A binder to this site on a phage family protein from Tistrella has to cover hydrophobic side chains that lie among charged ones. Leucines on the target's helices offer nonpolar surface, but aspartates, an arginine and a lysine stand close by, and a strand and loop alongside present polar backbone. Burying the first kind of group without stranding the others is the chemical problem.

The target sequence is: MTSHPDGADQAPRVTAADVDAAIVSEHFFTLGDAVSGAAPDRRVTYPASLDRVTVCVLTLHNGWVVTGKSACVSPALFDSDLGRRLARKAAVDKIWPLLGYELACRQSGGNVAWNS

The starting binder, a helical miniprotein of 66 residues, is: QSIIEYIAYLEEYIKSPELKEKYDKILDKIAKMLQSFLSEEEYKKFFKRMEKEFEKLKKEVEEENQ

Predicted complex (target, then binder):
Amino acid sequence: MTSHPDGADQAPRVTAADVDAAIVSEHFFTLGDAVSGAAPDRRVTYPASLDRVTVCVLTLHNGWVVTGKSACVSPALFDSDLGRRLARKAAVDKIWPLLGYELACRQSGGNVAWNS
Amino acid sequence: QSIIEYIAYLEEYIKSPELKEKYDKILDKIAKMLQSFLSEEEYKKFFKRMEKEFEKLKKEVEEENQ
């Protein structure tokens, strides 16, 4: 899009582009994958429902990590692509307030304004 | 069109924050429903409603990108 007006904007806000730029990596797995991978000799059993819980891990440019998950109770309705997309959205939802807090810190100079 | 095909299209072509919010709300409904114990008939009706919502949103995206 075109350039932002110089110095006239007194109310900057977090944008979707800011969120996208904050993410440096994404990884996906099911809880079934996690339980199996954590078992030293792969002798663990686990409830089948864990194969229908998808986890997304997003790492931010400063190393902070957020996770999101999706769960499907019906084996017949489970779709791995849908699960990944829903899990990713849940993780992204956690990024927005983090960037909002960061912006507030920059704008406030580290000091709260009181109403007195 | 399948739910997955709608999602793939919308994730690629939505450009505005307003349409993104509508899309996110549809995904939230699906995520919540997948954790519900519903009959097969109730699931079918739900997904038909979501397909209609996705189709409406796809048309808004196409108009925006013309």

All the structures and effects described here are predictions from a model, and none has been checked by experiment.

The binder's first helix lies against target D79, D81, L82 and R85. Its second runs past target K89 and L86 to A71, C72 and V73, and its third meets target L77. Throughout, residues numbered 69 or higher belong to the target and lower ones to the binder. Each mutant is built on and compared with the reference, the best design up to that point.

## Mutant 1: I7M, E40D and Y43K

In the starting binder, I7 rests against target R85 and Y43 against L77, while E40 has no lasting partner. With I7M, E40D and Y43K together, predicted binding is improved, and this mutant becomes the reference.

M7 reaches L82 as well as R85, D40 hydrogen-bonds to S74, and K43 keeps the contact with L77. Binder K44 also meets L77, and F47 gains L82. A flexible methionine and the hydrocarbon stems of the lysines plausibly cover the target's leucines well, though the gain cannot be divided among the mutations.

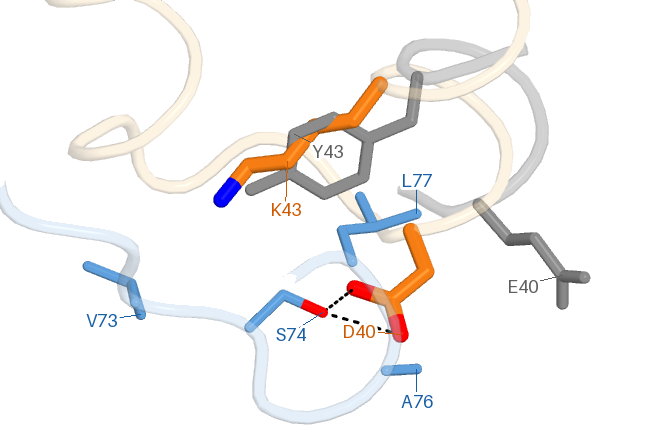
Y43K and E40D beside target V73, S74, A76 and L77, with old side chains in gray, new ones in orange and target residues in blue. The close-ups each come from a single predicted structure, whose polar contacts are dashed; some don't hold up in repeat predictions, and the text doesn't count them.

## Mutant 2: E11A and L34F

E11A removes a carboxylate that pairs with target R85. L34F enlarges a residue that touches C72 and makes a backbone hydrogen bond with V73. The calculation strongly disfavors the pair.

No reliable bound arrangement emerges. The lost salt bridge, crowding beside the target loop, or both could be responsible.

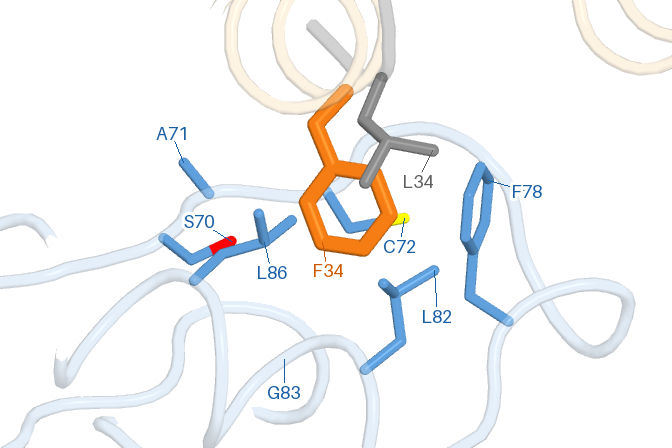
L34F with target A71, C72, L82, L86 and their neighbors.

## Mutant 3: I4T and K44R

I4T places a smaller, more polar residue where isoleucine touches target D81 and L82, and K44R alters a side chain lying against L77. Predicted binding is essentially unchanged, so the reference stays.

T4 and R44 keep the same partners. Threonine retains isoleucine's branched shape and arginine retains a long stem, which may be all these contacts require.

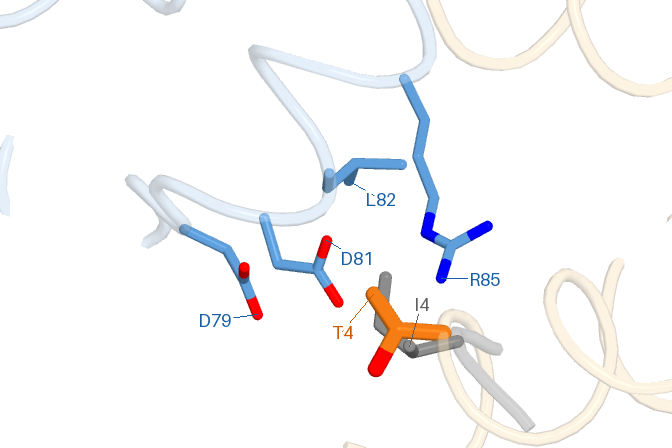
I4T near target D79, D81, L82 and R85.

## Mutant 4: S2R and K44R

S2, near the binder's amino terminus, has no regular contact with the target, and K44 lies on L77. Combining S2R with K44R is expected neither to help nor to hurt, and neither is kept.

R2 finds no partner, and R44 again covers L77. Position 44 seems to accept either long, basic side chain.

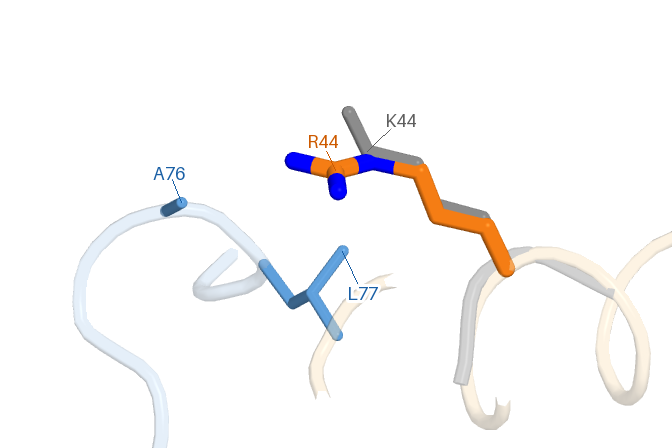
K44R beside target A76 and L77.

## Mutant 5: I4K and K43I

I4K adds a charge at the contact with target D81 and L82, while K43I removes one at the contact with L77. This mutant is predicted to bind worse.

K4 forms a salt bridge with D79 but leaves D81 and L82. I43 stays on L77, joined by binder M33 and L34. However, the D40–S74 hydrogen bond disappears, as do the contacts of K44 with L77 and F47 with L82. The new ion pair, probably exposed to water, apparently cannot pay for this rearrangement.

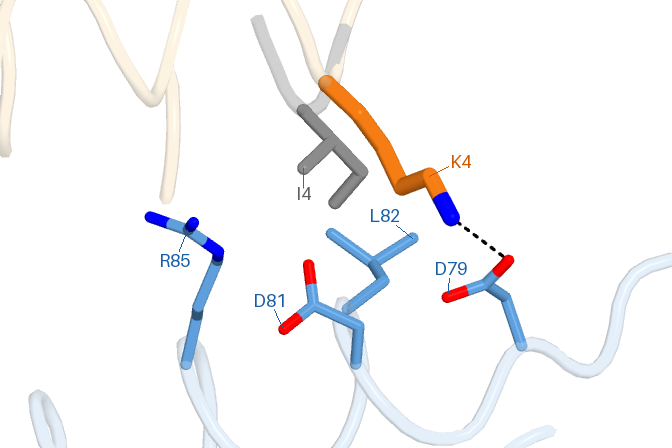
I4K with target D79, D81, L82 and R85.

## Mutant 6: D24N and D40M

D24N neutralizes an aspartate against target K89, and D40M replaces the one hydrogen-bonded to S74. Predicted binding is reduced.

N24 remains against K89. M40 turns to L77, which F47 also contacts and K44 leaves, and K43 takes over hydrogen bonding to S74. Since S74 still has a partner, the cost may lie in weaker attraction to K89 or in the reshuffled third helix.

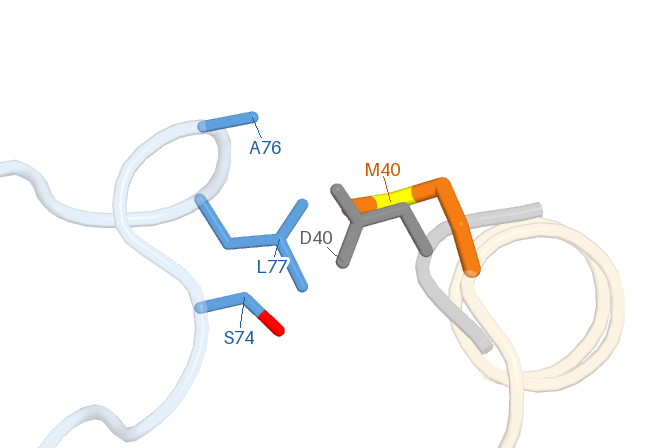
D40M near target S74, A76 and L77.

## Mutant 7: I4M and L34F

I4 touches target D81 and L82, and L34 sits against C72 with its backbone bonded to V73. The mutations I4M and L34F are expected to hurt badly.

M4 adds R85 to its partners. F34 keeps C72 and the backbone bond while also reaching A71, L82 and L86, and binder K44 loses L77. Touching more of the target is evidently no guarantee of a better fit. Both mutants containing L34F fare very poorly, suggesting that the ring is too bulky here, although it is never tested alone.

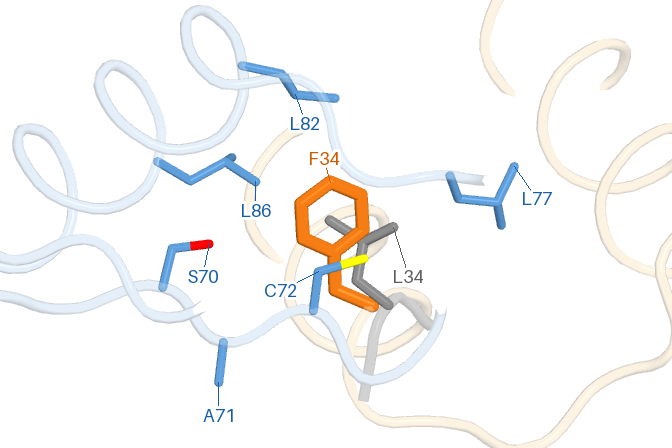
L34F among target A71, C72, L77, L82 and L86.

## Mutant 8: I4T and F37N

I4T again alters the contact with target D81 and L82. F37N changes a loop residue that touches V73 in the starting design but has no persistent partner in the reference. The calculation favors this mutant, making it the new reference.

T4 keeps both partners and N37 acquires none, so the contacts do not explain the gain. The neutral result of mutant 3 points tentatively toward F37N: asparagine often suits loops, and it replaces a hydrophobic ring that may be poorly buried. Both mutations are carried forward.

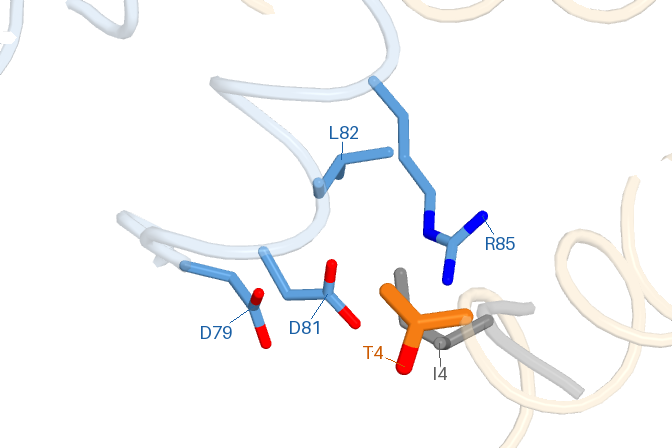
I4T alongside target D79, D81, L82 and R85.

## Mutant 9: I30E, L34V and S36E

I30E puts a charge where isoleucine contacts target L82. L34V shortens the residue at C72 and V73, and S36E replaces a serine that only grazes V73. Predicted binding is sharply reduced.

The model cannot place this binder with confidence. A carboxylate against leucine would be costly to strip of water, and valine may leave a gap, but the individual effects cannot be separated.

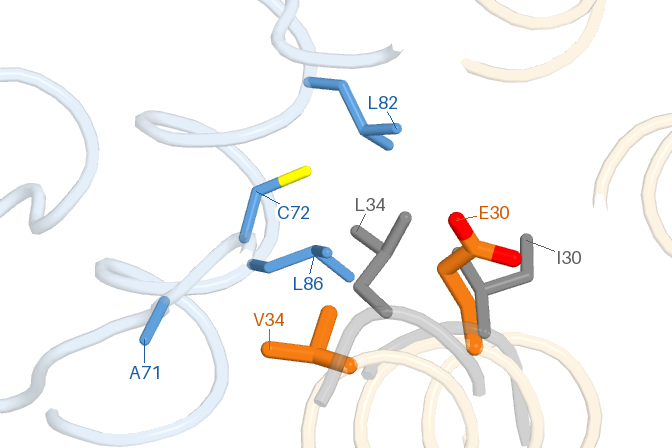
L34V and I30E, overlaid on the reference's bound position, with target A71, C72, L82 and L86.

## Mutant 10: E11D, L27F and Q35D

E11 pairs with target R85, L27 lies against L86 and K89, and Q35 touches A71. The mutant carrying E11D, L27F and Q35D is predicted to bind much worse.

D11 keeps the salt bridge, F27 adds R85 to its contacts, D35 stays on A71 and gains a backbone hydrogen bond to it, and binder I30 reaches L86. These contacts do not account for the decline. The ring may fit awkwardly, or the aspartates, which are poor helix formers, may destabilize the binder.

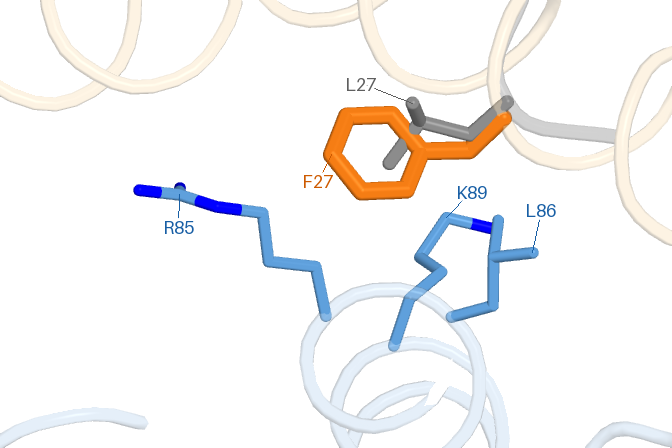
L27F against target R85, L86 and K89.

## Mutant 11: T4D, D24Y and A31L

T4D brings a negative charge to the contact with target D81 and L82. D24Y removes one beside K89, and A31L enlarges the small residue facing L86. The combination is strongly disfavored by the calculation.

No dependable complex is obtained. Repulsion from D79 and D81, lost attraction to K89 and crowding at L86 are all plausible causes.

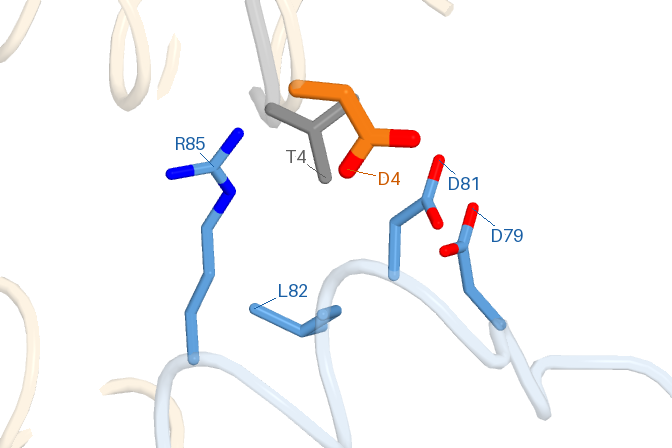
T4D near target D79, D81, L82 and R85.

## Mutant 12: M7L and Q35F

M7 spans target L82 and R85, and Q35 rests on A71. Introducing M7L and Q35F causes a large fall in predicted binding.

The binder's placement becomes uncertain. Branched leucine may not follow methionine's path, or phenylalanine may suit the edge of the target strand poorly.

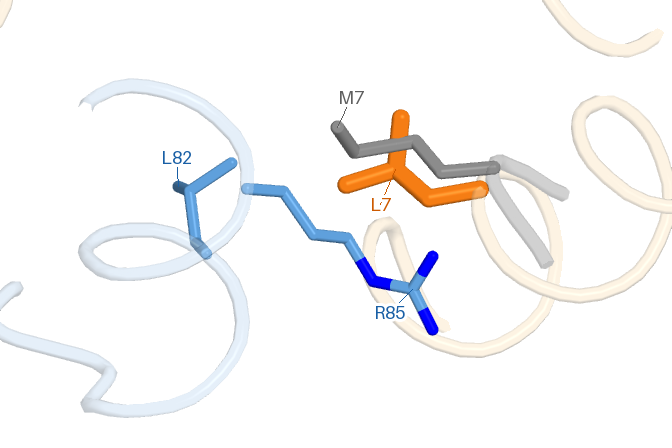
M7L with target L82 and R85.

## Mutant 13: Q35E and F47L

Q35E adds a charge with little change of shape at target A71, and F47L shrinks a residue touching L82. This mutant is predicted to bind better and takes over as the reference.

E35 stays on A71. L47 makes no sustained target contact, while binder L34 now reaches L82. Removing the ring may let L34 settle closer, and glutamate may feel the attraction of nearby target K69, although no salt bridge is seen. Either mutation could supply the benefit.

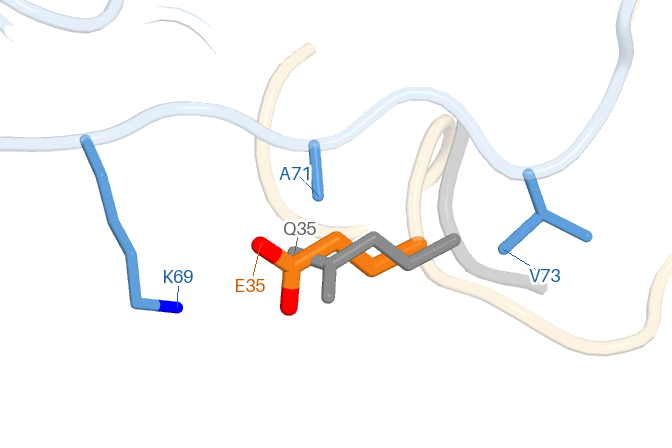
Q35E beside target K69, A71 and V73.

## Mutant 14: E21Y and A31Y

E21 has no stable contact with the target, whereas A31 faces L86. Two tyrosines, E21Y and A31Y, are expected to hurt.

Y21 remains unpartnered. Y31 touches S70 and L86 and hydrogen-bonds to the backbone of K69. Accommodating so large a ring may cost more than this bond returns, though the change at position 21 could also contribute.

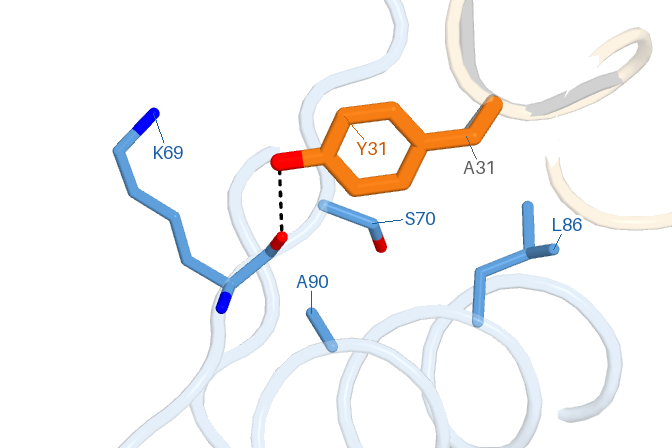
A31Y among target K69, S70, L86 and A90.

## Mutant 15: I30L and E35M

I30L moves the branch point of a side chain on target L82, and E35M removes the charge at A71. Predicted binding is greatly reduced.

L30 shifts from L82 to L86, M35 stays on A71, and binder D40 picks up L77. Meanwhile L27 loses L86, and L34 loses both C72 and its backbone bond to V73. The second helix appears to slip, showing how changes that barely alter size can disturb contacts elsewhere.

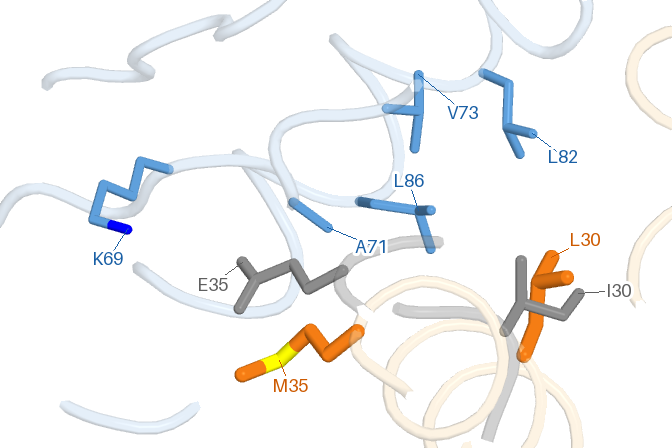
I30L and E35M with target K69, A71, V73, L82 and L86.

## Mutant 16: E21M and L27F

E21M alters a position with no steady partner, and L27F enlarges the leucine against target L86 and K89. The calculation disfavors this mutant by a wide margin.

M21 finds no partner and F27 keeps the same ones, so the contacts offer no explanation. Together with mutant 10, the result suggests that a rigid ring fits position 27 less well than leucine, although L27F has company in both cases.

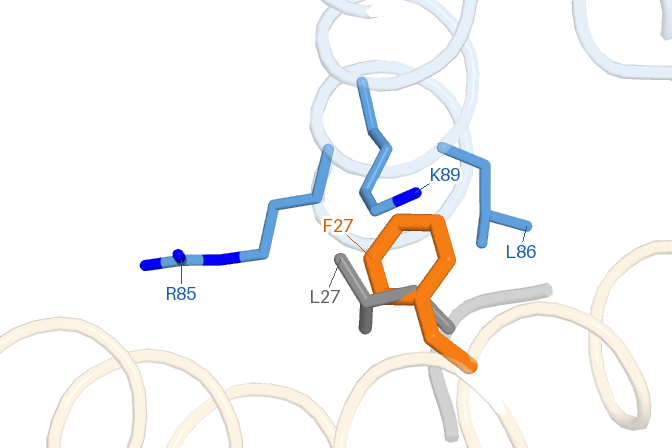
L27F beside target R85, L86 and K89.

## What the target asks of a binder

The best design is mutant 13, which carries I4T, I7M, Q35E, F37N, E40D, Y43K and F47L. It is predicted to bind much better than the starting binder, with a confidently modelled interface.

Its sequence is: QSITEYMAYLEEYIKSPELKEKYDKILDKIAKMLESNLSDEEKKKFLKRMEKEFEKLKKEVEEENQ

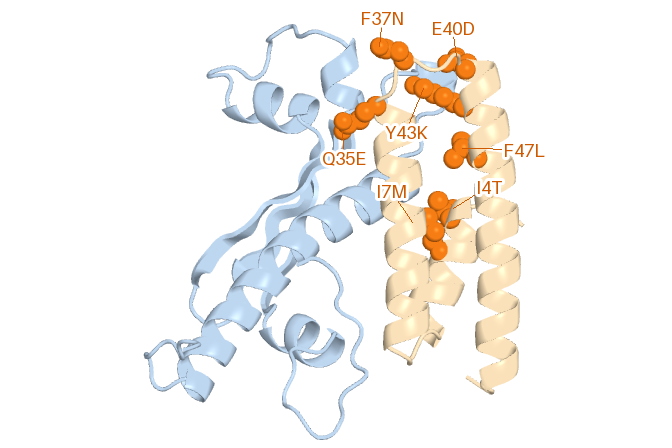
The whole final complex, with the target in pale blue, the binder in pale orange and side chains that differ from the start as orange spheres.

The predictions favor a closely fitted aliphatic center on the binder's second helix: L27 and a small A31 against target L86, I30 against L82, and L34 against C72 and L82 with its backbone bonded to V73. On the first helix, threonine or isoleucine suits position 4, and flexible M7 spans L82 and R85.

Around this center, the favored design sets E11 against R85 and D24 and D28 against K89, although D28 also lies near the like charge of D93. E35 rests on A71, D40 hydrogen-bonds to S74, and the long side chains of K43 and K44 cover L77, with arginine also tolerated at 44. Positions 37 and 47 need no aromatic ring.

Since every mutant combines mutations, the cautions are inferences. The predictions argue against aromatic rings at 27, 31, 34 and 35, charges at 4 and 30, and loss of the acidic residues facing R85, K89 and S74. Above all, they favor preserving the fit of the second helix over enlarging its side chains to reach more of the target.